# Interface mutations in a minibinder against a YdhG-like protein

The target is a YdhG-like domain-containing protein from the Terrabacteria group.

Target sequence: MFRYNADATAYIESRVSPQREICQALRELILGNFQHMVEEYKWRYPAYYYQRRRICLIGGFKHHANIELFYGAHLKDSKGQIAGLGKHTRHIKFTSLKEIDAPYLVDLVQQSITLSQTNPRR

Starting minibinder sequence: GKTLLERIEEALDLLPDDDFSEFLDRLEDVQEETSDPEEAKERVRDIGRELLGDEELAEALGAMAKEYIED

All structures and binding effects described here are computed, and none has been tested experimentally.

## Helices 1 and 2

The first variant changes the binder's Leu5 to Gln and Asp13 to Val in helix 1, and Met64 to Thr in helix 4. It is predicted to bind far less tightly than the starting design, which remains the running best. Gln5 gains a hydrogen bond to target Arg44, but Val13 loses the salt bridge to target Arg15 and the hydrogen bond to Tyr45. The shorter Thr64 gives up packing against target Trp43 and Arg44. No single mutation can be blamed.

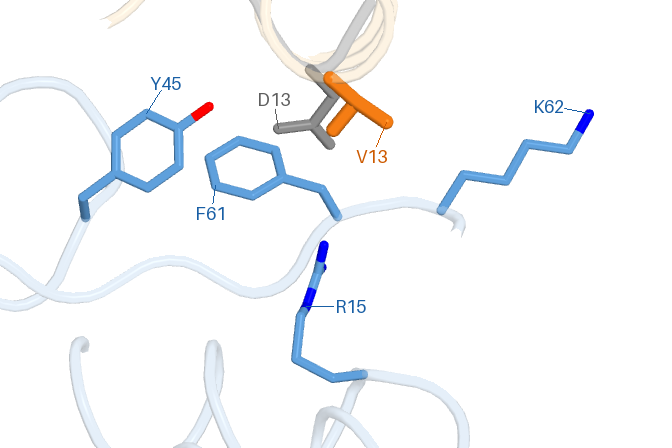
Asp13 to Val, with the old side chain gray, the new one orange, and target Arg15, Tyr45, Phe61 and Lys62 blue. Each close-up shows one of several predicted models, with close polar atoms joined by dashes; a bond that most other predictions lack is treated as absent in the text.

Glu32 to Lys in helix 2, when placed in the running best, shifts predicted binding unfavorably. Glu32 rests against target Arg121 and shares a backbone hydrogen bond with it, whereas lysine only grazes it. A positive charge is probably unwelcome beside the target's terminal arginines.

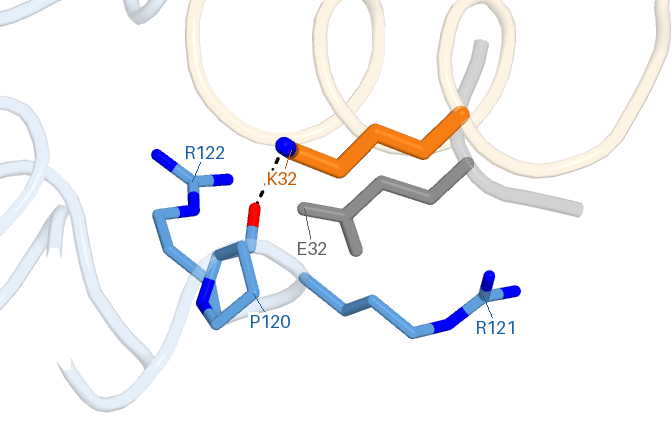
Glu32 to Lys beside target Pro120, Arg121 and Arg122.

For Phe20 to Tyr in helix 2, computed binding is greatly weakened. Phe20 lies against target Tyr45, Leu57, Phe61 and Glu68, and the variant cannot be placed reliably. The added hydroxyl may lack room or be costly to bury.

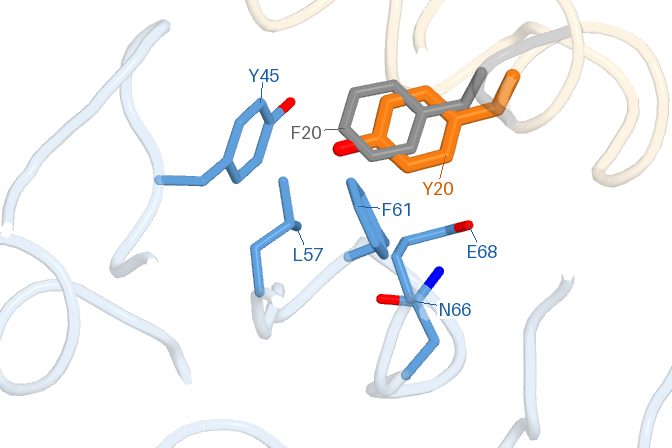
Phe20 to Tyr among target Tyr45, Leu57, Phe61 and Glu68.

Upon mutation of Asp13 to Gly, the complex is expected to form about as readily, and the running best stands. Glycine loses the polar bonds to target Arg15 and Tyr45, while binder Tyr68 gains a hydrogen bond to the backbone of target Trp43. The aspartate's contacts thus appear dispensable, or their loss is offset.

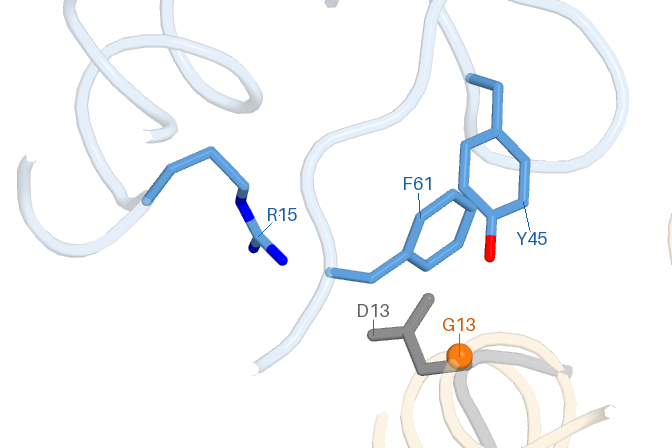
Asp13 to Gly near target Arg15, Tyr45 and Phe61.

The helix 2 variant combining Ser21 to Lys, Glu32 to Tyr and Glu33 to Asp is predicted to bind far less tightly than the running best. Its placement is too uncertain to assign new contacts. Ser21 hydrogen-bonds to target Glu68 and His91 in a space that lysine may overfill, although the other mutations, near target Arg121, could contribute.

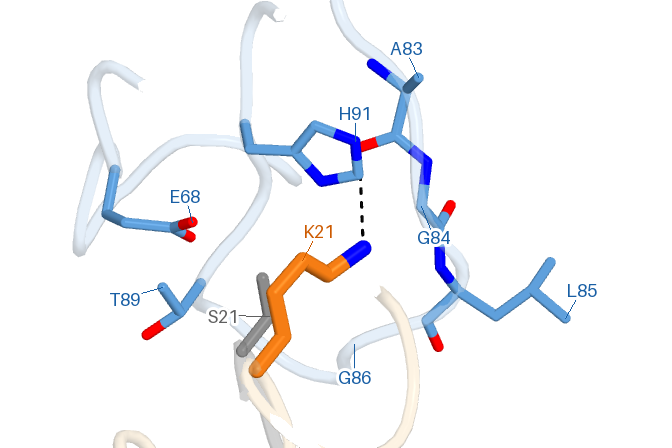
Ser21 to Lys with nearby target residues, including Glu68, Thr89 and His91.

Placing Asp17 to Asn in helix 2 shifts modeled binding unfavorably. The neutral amide stays against target His64 and His91 but loses the salt bridge to Lys93 and the hydrogen bond to Asn66. Binder Asp13 also loses its bonds to target Arg15 and Tyr45, so the cost may reflect a disturbance reaching beyond position 17.

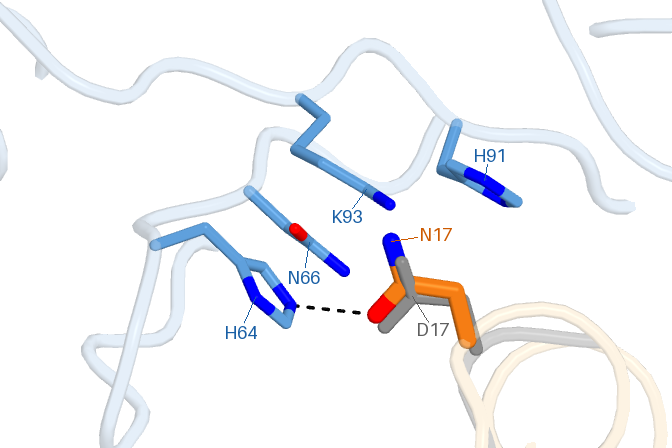
Asp17 to Asn near target His64, Asn66, His91 and Lys93.

For Glu32 to Asp, computed binding is essentially unchanged, and Glu32 is retained. The shorter acid keeps the backbone hydrogen bond with target Arg121 and adds a salt bridge to target Arg54, while binder Gln31 loses its bond to that arginine. Set beside the lysine result, this suggests that charge matters more than length here.

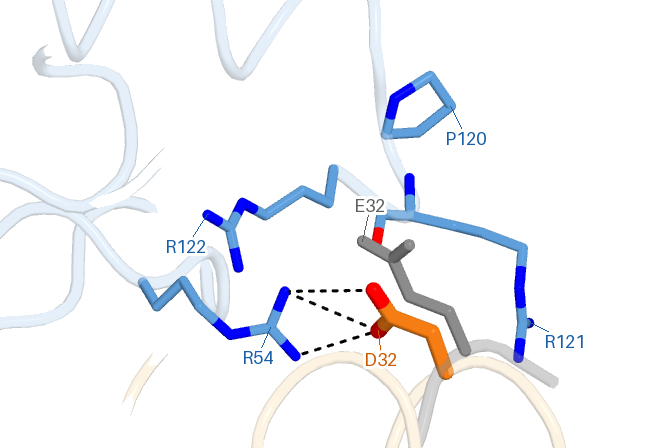
Glu32 to Asp with target Arg54, Pro120, Arg121 and Arg122.

## Around target Trp43 and His64

Upon mutation of Leu27 to Ala in helix 2, with Leu61 to Lys and Tyr68 to Met in helix 4, the complex is expected to form less readily. The original side chains all touch target Trp43, but among their replacements only Ala27 does so steadily. Salt bridges from binder Glu9 to target Arg44 and from binder Asp25 to target Arg122 also disappear. Thinner hydrophobic cover over the indole ring is a plausible shared cause.

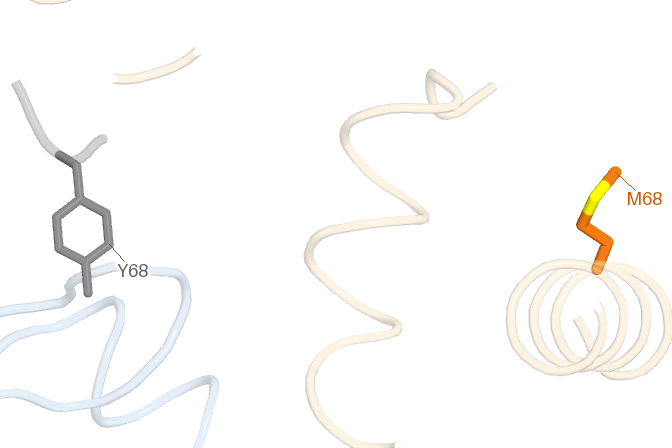
Tyr68 to Met, with the old binder laid onto the new pose and no target residue close enough to draw.

The variant carrying Glu9 to Asp and Asp13 to Glu in helix 1, with Asp17 to Ser, is predicted to bind more tightly and becomes the running best. Asp9 and Glu13 preserve the salt bridges to target Arg44 and Arg15, respectively, though the hydrogen bond to target Tyr45 is lost. Ser17 still bonds to target His64 but not to Asn66 or Lys93. These contacts do not explain the gain, and the three mutations are carried forward together.

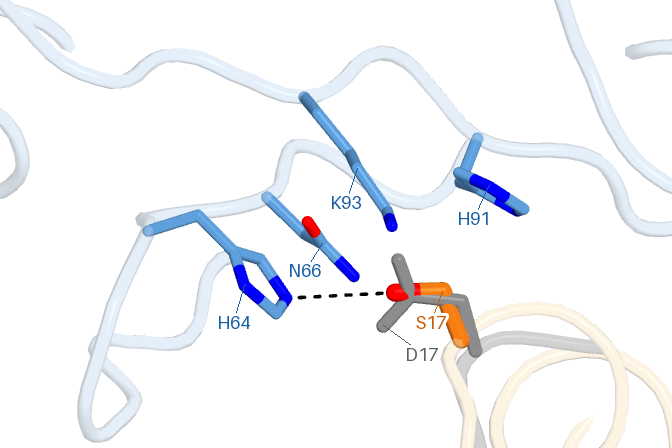
Asp17 to Ser near target His64, Asn66, His91 and Lys93.

Ser17 to Leu, Phe20 to Tyr and Asp29 to Glu, placed in helix 2 of this new running best, shift predicted binding very unfavorably. No dependable arrangement emerges, so the fate of Ser17's bond to target His64 and Asp29's salt bridge to target Arg122 is unknown. Tyr20 is the likeliest cause, given its earlier effect alone.

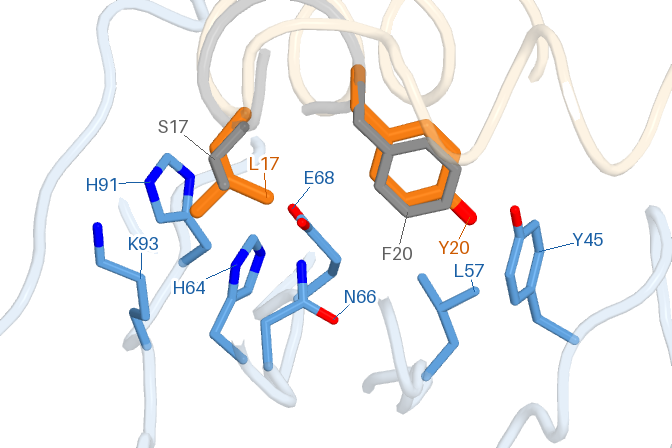
Phe20 to Tyr and Ser17 to Leu among target residues including Tyr45, Leu57, His64 and His91.

For Gln31 to Glu in helix 2, computed binding is improved, and the variant becomes the running best. A hydrogen bond to target Arg54 becomes a salt bridge, and Glu31 also hydrogen-bonds to target Trp43. Glutamate has nearly the shape of glutamine, so the benefit probably comes from a carboxylate that can both pair with arginine and accept a bond from tryptophan.

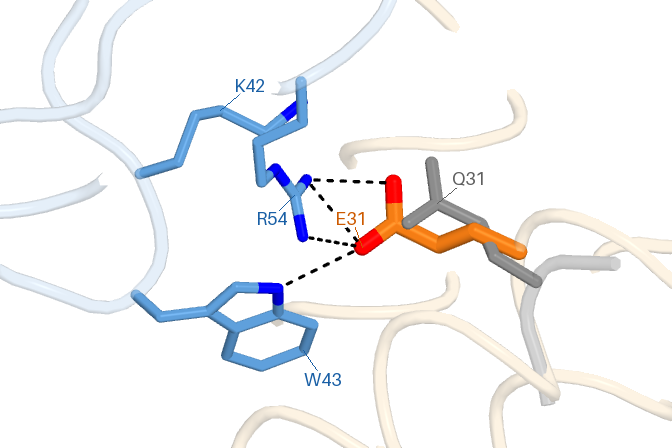
Gln31 to Glu beside target Lys42, Trp43 and Arg54.

## Target Arg44 and the C-terminal arginines

Upon mutation of Leu5 to Trp, Leu24 to Met and Glu32 to Tyr, the complex is expected to form less readily. Trp5 touches target Arg44 as leucine does. In helix 2, Met24 keeps target Leu57 but trades Glu68 and Phe70 for Trp43 and Tyr45. Tyr32 lacks the backbone bond with target Arg121 and the salt bridge that Glu32 now makes to target Arg122. Either the repacking or the lost charge could be responsible.

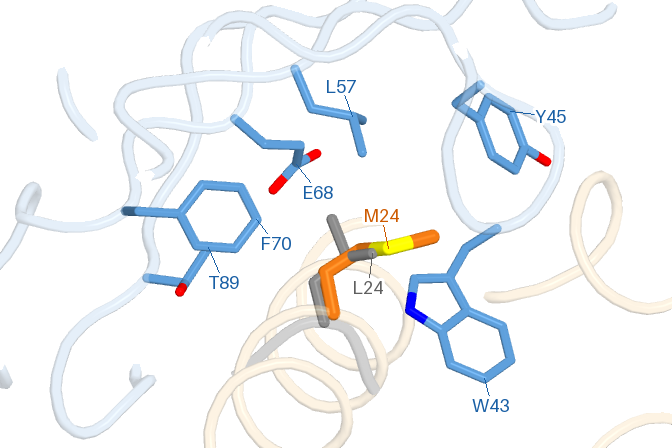
Leu24 to Met among target Trp43, Tyr45, Leu57, Glu68 and Phe70.

The Asp9 to Glu variant is predicted to bind less tightly than the running best. Both acids lie against target Arg44 and form a salt bridge with it, so the contacts leave the difference unexplained. This reversion does isolate a preference for the shorter acid, suggesting that Asp9 contributes to the earlier combined gain.

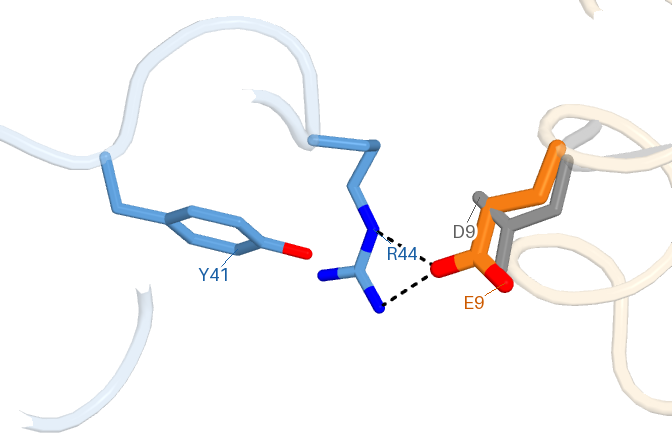
Asp9 to Glu near target Tyr41 and Arg44.

Introducing Leu5 to Ala, with Lys41 to Glu in helix 3 and Ile69 to Val in helix 4, leaves modeled binding about where it was, and none is kept. Ala5 only brushes target Arg44, and binder Met64 loses its packing there. Positions 41 and 69 make no lasting target contact before or after. Hydrophobic packing against this arginine therefore seems to count for little.

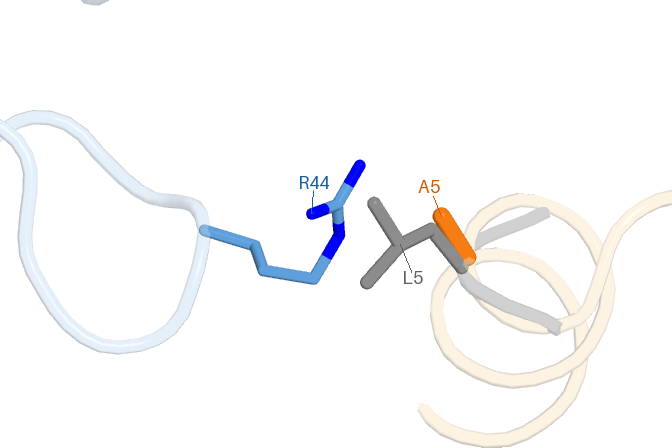
Leu5 to Ala beside target Arg44.

For Leu5 to Gln and Glu32 to Ile, combined with Ala65 to Tyr in helix 4, computed binding is weakened. Gln5 and Tyr65 maintain contact with target Arg44 and Trp43, respectively. Ile32 lies against target Arg121 and Arg122 without the former polar bonds, and binder Phe20 and Glu28 lose contact with target Leu57 and Phe70, respectively. The missing acid may matter, as may the added bulk at position 65.

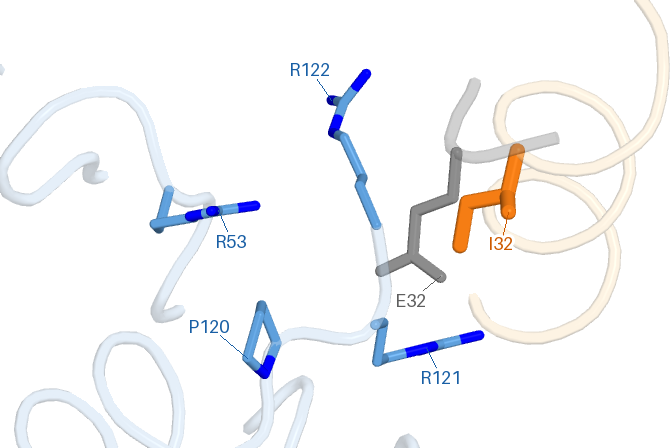
Glu32 to Ile with target Arg53, Pro120, Arg121 and Arg122.

Upon mutation of Leu5 to Phe, Glu13 to Asp and Glu32 to Met, the complex is expected to form far less readily. Phe5 stays against target Arg44, and Asp13 regains the hydrogen bond to target Tyr45. Met32 offers the terminal arginines only packing, and target Arg122 loses its salt bridges to binder positions 25, 29 and 32. The collapse of this network plausibly outweighs hydrogen bonds gained elsewhere, though no mutation is isolated.

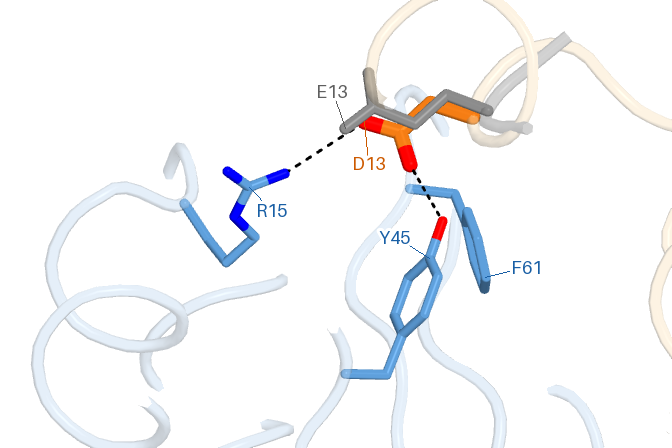
Glu13 to Asp near target Arg15, Tyr45 and Phe61.

## The interface as a whole

The overall best design carries Glu9 to Asp, Asp13 to Glu, Asp17 to Ser and Gln31 to Glu. Its interface is modeled with confidence, and it is predicted to bind far better than the starting design.

Final sequence: GKTLLERIDEALELLPSDDFSEFLDRLEDVEEETSDPEEAKERVRDIGRELLGDEELAEALGAMAKEYIED

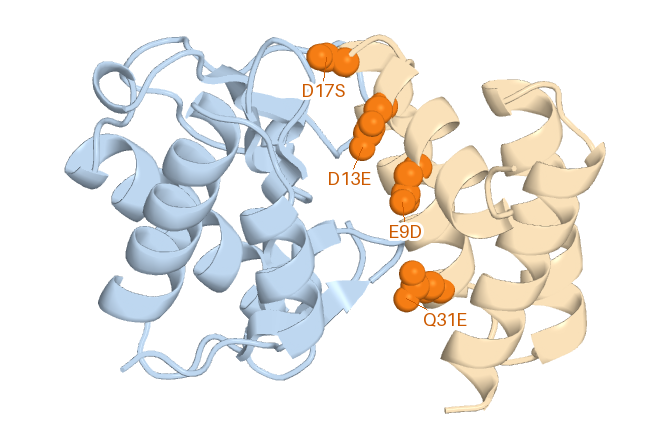
The final complex, with the target pale blue, the binder pale orange and the side chains that differ from the start as orange spheres.

The predictions favor a binder whose helix 2 sets a closely fitted center against the target's strands, with acids facing the surrounding arginines. That center is Phe20, flanked by the small, hydrogen-bonding Ser21 and the aliphatic Leu24, although only Phe20 is tested alone. Binder Leu27, Leu61, Met64 and Tyr68 appear to serve collectively as hydrophobic cover for target Trp43.

Among the acids, the clearest predicted preferences are Asp9 facing target Arg44, Glu31 facing target Arg54 and Trp43, and either acid at position 32, near the target tail that binder Asp25 and Asp29 also engage. Position 13 seems more tolerant, and position 17 accepts serine in combination, although asparagine alone is unfavorable. The models argue against tyrosine at position 20 and lysine at position 32. Less directly, they discourage a neutral residue at 32, a long side chain at 21 and any stripping of the cover around target Trp43.